The target was a luciferase domain-containing protein from Archaea.

Target sequence: MSLLDMIAGEMLLVPGVEMKDHGDEEIELHVGGKSFAHIHSPDRIELRLPRDLKEVMISQGTVSRSPEVHDREGWVILKLGPRPDLRHIMRILQQSYRFASATV

Starting nanobody sequence: EVQLVESGGGLVKPGGSLRLSCAASGFTISSYMMFWFRQAPGKEREFVSAIRRSGRTFYADSVKGRFTISRDNAKNSLYLQMNSLRAEDTAVYYCVTPPEIGGYLYQYWGQGTLVTVSS

Predicted starting complex, target first:
């Protein structure tokens, strides 16, 4: 079962979330016209977090600092394992959503 | 104007089957992801199934092996074949698409069709 479609289905129910389907197993999530997550199934999720949470999660090894997105804008990389934990992923996505929606 | 109109709901006994249809107009259904969601009385809406532009299909664990999503591009219609129905499948079923039109992201929902599974 593809994680991407489970995530897309769950996020469509979140108020104000918009989705852009790029194809090739890539989806963007937007709120208030601003991108807050890029899902590259089955490989990784790139998402924005507030600075304090970002630094904590990087120090814990839960996410990686982004080499492709400006670190100062809050982007991190959550690598997807062979059996991704949907509840954990949704929890982090909710934090990213709240961060992005607070700036709109 | 994008419209999604569901039909095919009704009363069915446990173990029975129903086929839901979603007639789409104002866009080509093969150009976007299409979803089935459902909402049981007193509960939140939940994901049921999706079909991608490529035709690849996906299912919630609760319906996998019993439900089949499909589309007919010539009729611009989406379907949900529901077999081995259970009381917990009782819900209003919605056809949903999140298209990108003119550079803008949208989310369209049909009006829903009621499925009641009762002995």
């Amino acid at each position: 079962m593809s994680l991407l479609d489970m995530i897309a289905g769950e996020m469509l129910l979140v108020p104000g979330v918009e989705m852009k389907d790029h194809g090739d197993e890539e989806i963007e999530l937007h709120v208030g016209g601003k991108s807050f997550a890029h899902i590259h199934s089955p490989d990784r999720i790139e998402l924005r977090l507030p600075r304090d949470l970002k630094e904590v999660m990087i120090s814990q090894g839960t996410v990686s600092r982004s080499p492709e997105v400006h670190d100062r804008e809050g982007w991190v990389i959550l690598k997807l394992g062979p059996r991704p934990d949907l509840r954990h992923i949704m929890r982090i996505l909710q934090q990213s959503y709240r961060f992005a929606s607070a700036t709109v | 104007e994008v419209q999604l109109v569901e039909s095919g709901g009704g009363l069915v006994k446990p173990g029975g089957s129903l086929r839901l249809s979603c007639a789409a107009s104002g866009f080509t259904i093969s150009s976007y992801m299409m979803f089935w969601f459902r909402q049981a009385p007193g509960k939140e809406r939940e994901f049921v199934s999706a079909i991608r532009r490529s035709g690849r299909t996906f299912y919630a664990d609760s319906v996998k092996g019993r439900f089949t999503i499909s589309r007919d591009n010539a009729k611009n219609s989406l379907y949900l074949q529901m077999n081995s129905l259970r009381a917990e499948d009782t819900a209003v079923y919605y056809c949903v698409t999140p298209p990108e039109i003119g550079g803008y992201l949208y989310q369209y929902w049909g009006q829903g069709t009621l499925v009641t599974v009762s002995s």

Every structure and every verdict on binding below came from computation, not from experiment.

The first design combined R52→K, P98→S and Y106→R in the binder, and ranked far worse than the starting sequence. Binder R52 had formed a salt bridge with target E25, P98 had rested against target L12 and M19, and Y106 had lacked a steady partner. The variant could not be placed reliably on the target, and no single swap could be blamed.

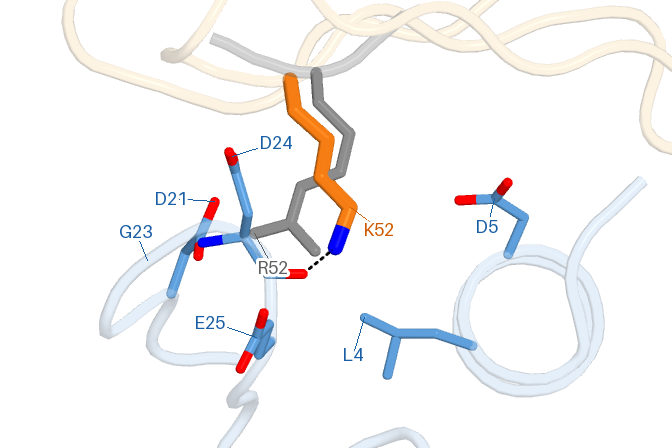
R52→K near target D5, D21 and E25, with the old side chain in gray, the new one in orange and target residues in blue. Each close-up shows one of several predicted models, with close polar atoms joined by dashes; the text counts only contacts that most of the models share.

With R53→E, F58→L and P98→R, predicted binding was much weaker than at the start, and no dependable complex emerged. Binder R53 had paired with target D21, which a glutamate would probably repel. The other swaps shrank the side chain lying against target S2 and D5 and brought a long cation to a hydrophobic contact.

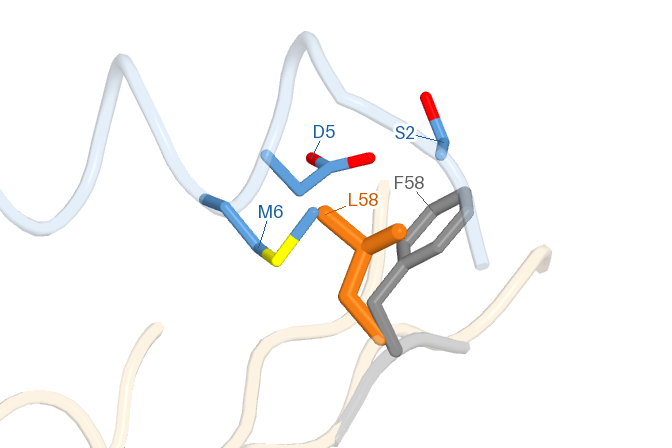
F58→L laid onto the earlier pose, beside target S2, D5 and M6.

A design carrying M33→I, R52→W and Q107→K came out far behind in the prediction. Binder M33 had touched target D21, and Q107 had hydrogen-bonded to the backbone of target L12. The new arrangement was uncertain, although tryptophan could not have preserved the arginine's salt bridge.

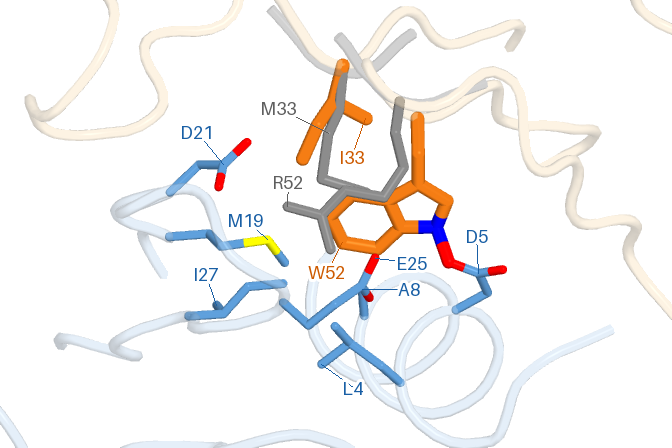
R52→W and M33→I among target D5, M19, D21 and E25.

Q107→K alone was far superior by the score and became the current lead. This CDR3 lysine kept the hydrogen bond to target L12 and added bonds to the backbone of target V14 and V17, probably because its ammonium group suited a cluster of carbonyl oxygens. In CDR2, R52 gained bonds to the backbone of target G23 and D24, while it and R56 lost their bridges to target E25. The preceding setback therefore seemed to involve the accompanying swaps.

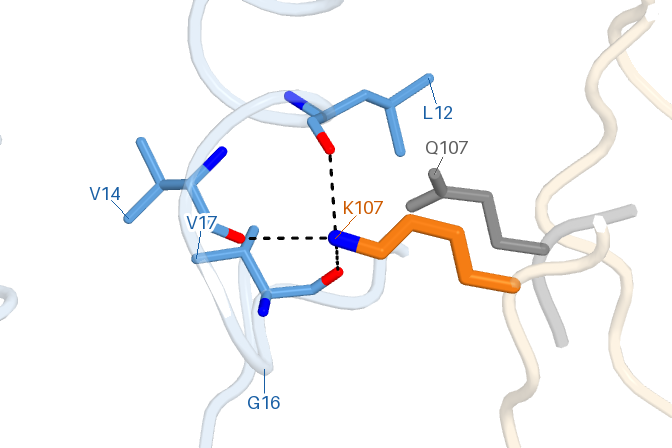
Q107→K beside target L12, V14, G16 and V17.

Adding R52→K, Y104→V and Y106→R gave a design that ranked far worse than the current lead and had no settled binding mode. The CDR3 tyrosines had made little or no contact, whereas binder R52 had bridged target D5 and D21 besides bonding to the nearby backbone. Lysine may have been unable to match arginine's broad array of donors, but its effect was not isolated.

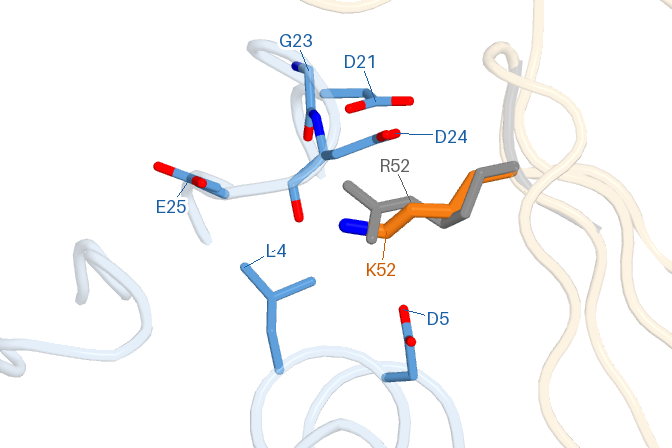
R52→K overlaid on the earlier pose, near target D5, D21, G23 and D24.

The combination of M33→I, P98→S and Y104→V was predicted to be advantageous, and all three swaps joined K107 in the current lead. In CDR3, S98 gave up proline's contact with target L12 but lay against E18 and M19, hydrogen-bonding to the M19 backbone. In CDR1, I33 retained contact with target D21, while binder V104 had no steady partner. The new bond was a plausible, unproven source of the gain. Each swap had appeared in an earlier losing design, which shifted suspicion there toward binder positions 52 and 106.

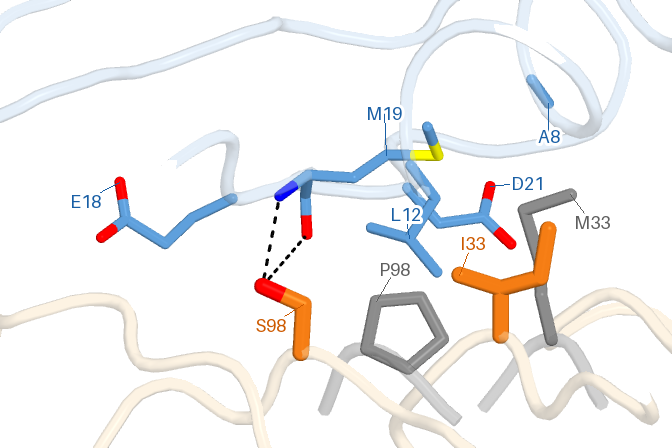
P98→S and M33→I with target L12, E18, M19 and D21.

After S98→D, predicted binding was much weaker. Aspartate lost the backbone bond and only grazed target M19. The binder shifted, and its F35 left the hydrophobic patch of target A8, L12 and M19. A carboxylate was probably ill suited to a partly buried site near target E18.

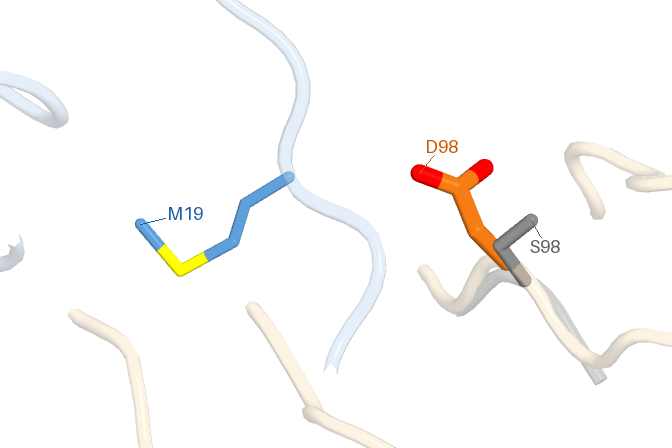
S98→D near target M19, with the old binder laid onto the new pose.

I33→K was predicted to be tolerated, ranking about level with the current lead, which kept its isoleucine. Lysine formed a salt bridge with target D5 and leaned on M19, but binder R52 lost its bridge to target D21 while gaining one to E25. These exchanges may have roughly cancelled.

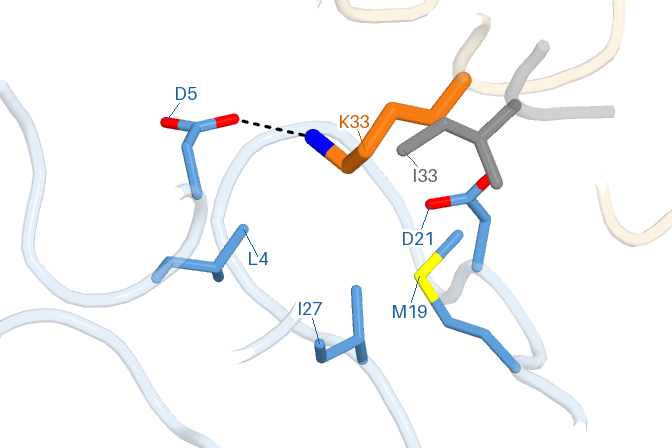
I33→K among target D5, M19 and D21.

Together, F35→M, S54→Q and S98→T were far inferior by the score. In a shifted complex, binder M35 merely brushed target L12, where the aromatic ring had covered a patch, and Q54 lost serine's hydrogen bond to target D24. Binder T98 kept the bond to target M19, so the other swaps looked the likelier causes.

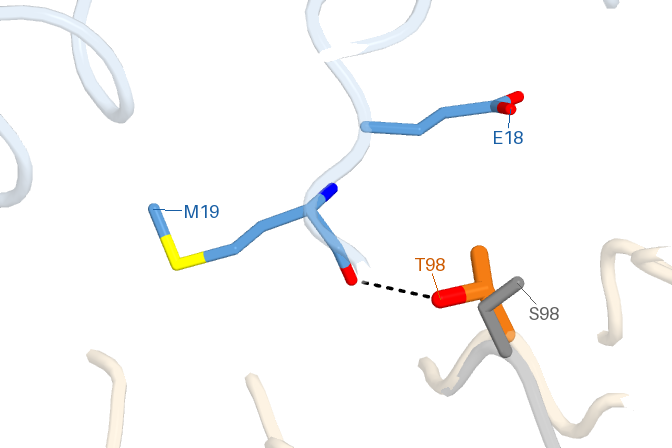
S98→T beside target E18 and M19, with the old binder superimposed on the new pose.

The design with I33→V, L105→D and K107→S fell far behind in the prediction, and its position on the target was unresolved. Binder L105 had lain across target E18, K20 and H30, where aspartate would offer less nonpolar surface and might repel the glutamate. Serine was probably too short to reach the backbone groups held by binder K107.

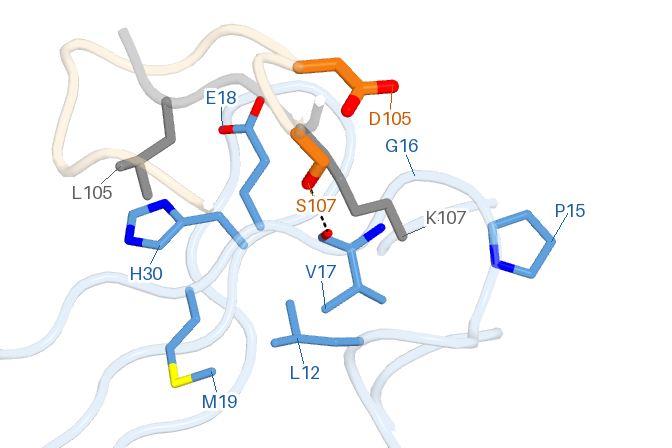
K107→S and L105→D with target L12, V17, E18 and H30.

L105→I ranked worse than the current lead. Isoleucine still met target E18, K20 and H30, but binder S98 lost its packing against target E18, as did R52 against target D21. Branching closer to the backbone may have disturbed the fit, though the contacts offered no firm explanation.

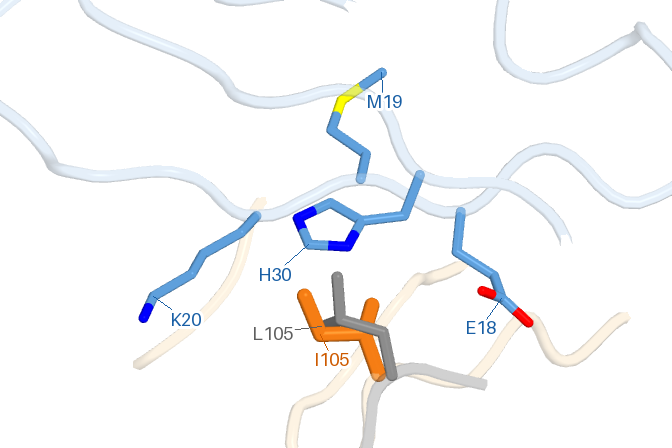
L105→I against target E18, K20 and H30.

R52→L, R56→H and L105→Y were jointly predicted to be severely damaging, and yielded no trustworthy complex. Between them, the two CDR2 arginines had formed salt bridges with target D5, D21 and D24. Leucine and a mostly neutral histidine would leave those acids without their partners, although the bulkier tyrosine could also have contributed.

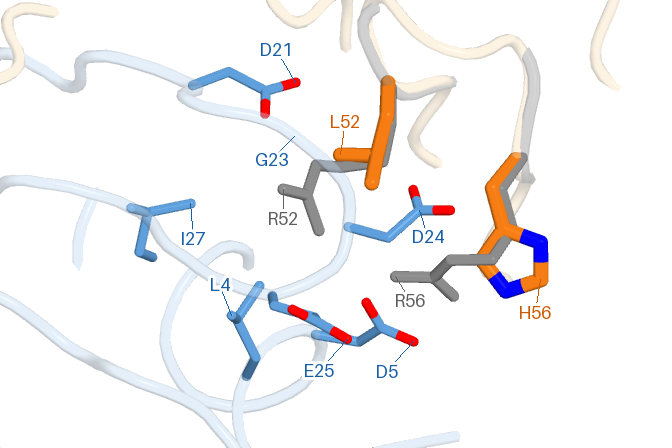
R52→L and R56→H placed on the earlier pose, near target D5, D21 and D24.

Predicted binding was far weaker with R53→S, F58→R and S98→D, and the binder found no clear orientation. Its R53 had hydrogen-bonded with target D21, and F58 had rested on target M1 and D5. Because S98→D had been very costly alone, the result said little about either CDR2 swap.

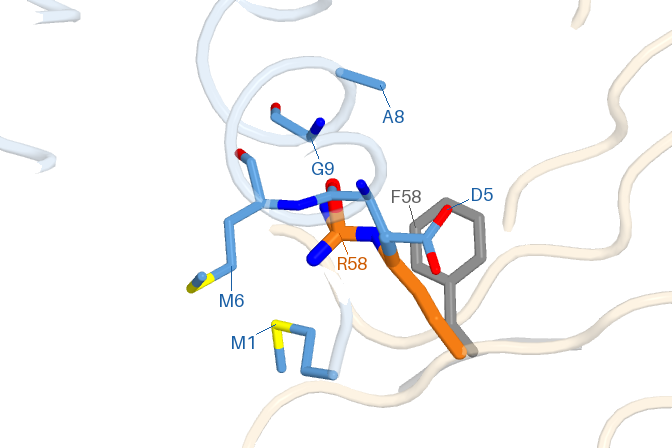
F58→R near target M1, D5 and M6.

The single swap E100→Y was far inferior by the score. The CDR3 glutamate had formed a salt bridge with target K20, which tyrosine scarcely reached, and binder S98 also lost contact with target E18. The site appeared to reward a complementary charge more than added aromatic surface.

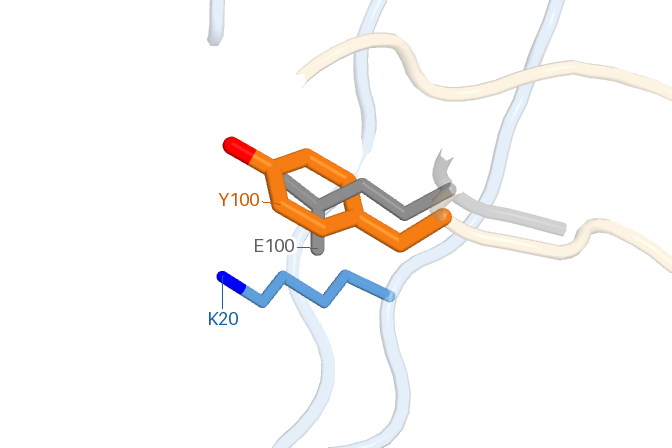
E100→Y beside target K20.

K107→R came out far behind in the prediction. Arginine formed a salt bridge with target E18 but abandoned the backbone of L12, V14 and V17, and binder S98 lost its bond to target M19. Positive charge alone was evidently insufficient: lysine's compact tip probably fitted where a broad, flat guanidinium group did not.

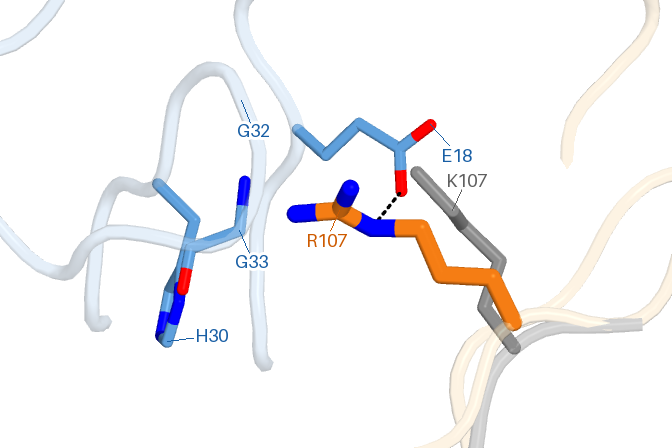
K107→R near target E18 and H30, with the old binder laid onto the new pose.

A design bearing R52→N, F58→E and K107→F ranked far worse, with no reliable placement. Asparagine removed a cation from the target's acidic patch, glutamate brought like charge toward target D5, and the phenyl ring could not donate lysine's hydrogen bonds. Any of these might have mattered.

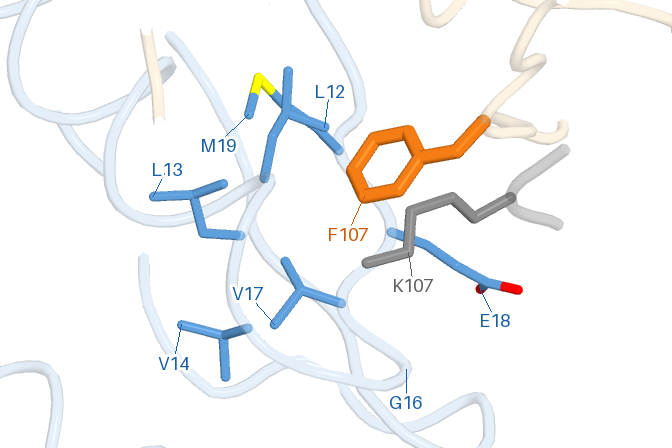
K107→F among target L12, V14 and V17.

S98→Y was predicted to be highly damaging and left the binding geometry undefined. Serine had fitted closely against target E18 and M19. Tyrosine also carries a hydroxyl, but on a large ring that probably found no room there.

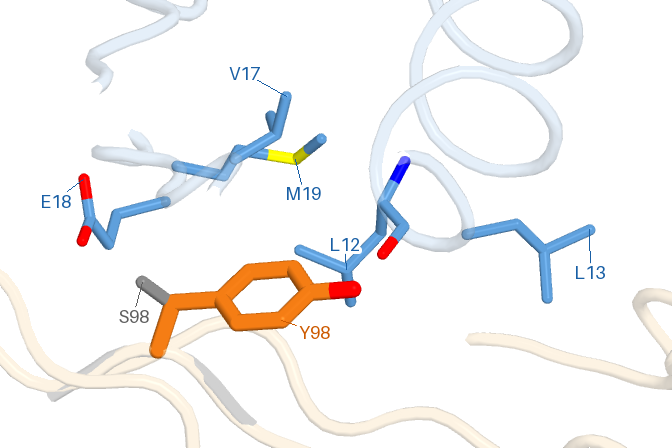
S98→Y overlaid on the earlier pose, near target L12, E18 and M19.

The best design overall carried M33→I, P98→S, Y104→V and Q107→K. It ranked far better than the starting nanobody, and its interface was predicted with confidence.

Final sequence: EVQLVESGGGLVKPGGSLRLSCAASGFTISSYIMFWFRQAPGKEREFVSAIRRSGRTFYADSVKGRFTISRDNAKNSLYLQMNSLRAEDTAVYYCVTSPEIGGVLYKYWGQGTLVTVSS

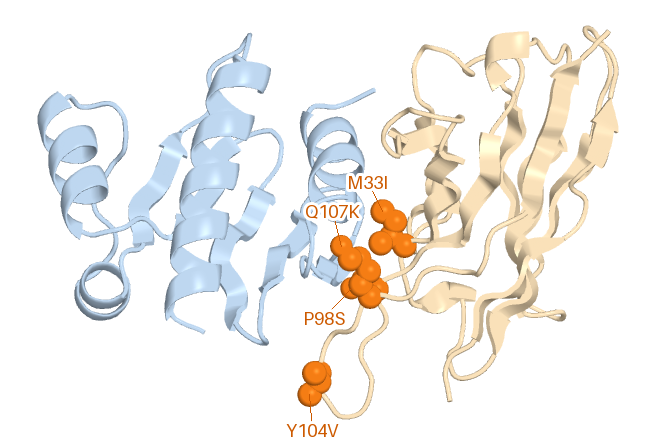
The final complex, with the target pale blue, the binder pale orange and side chains that differ from the start as orange spheres.

The predictions favored a CDR3 that engaged the target's backbone. The clearest preference was for lysine at binder position 107, bonding to target L12, V14 and V17. Alongside it, they favored a small, neutral serine at 98 beside target M19, glutamate at 100 opposite target K20, and leucine at 105 across target E18, K20 and H30. Binder position 33 was more permissive.

The preferred interface also kept binder R52 and R56 facing the acids D5, D21 and D24 of the target, supported by binder R53, S54 and F58. The binder's aromatic F35, F37, F47 and W109 covered the nonpolar surface around target A8, G9, L12 and L13. The case for these residues rested on modelled contacts and, for some, combined swaps, so it was less direct. The predictions argued against aspartate or tyrosine at binder position 98, against trading the charge at 100 for an aromatic ring, and even against the seemingly conservative arginine at 107 and isoleucine at 105.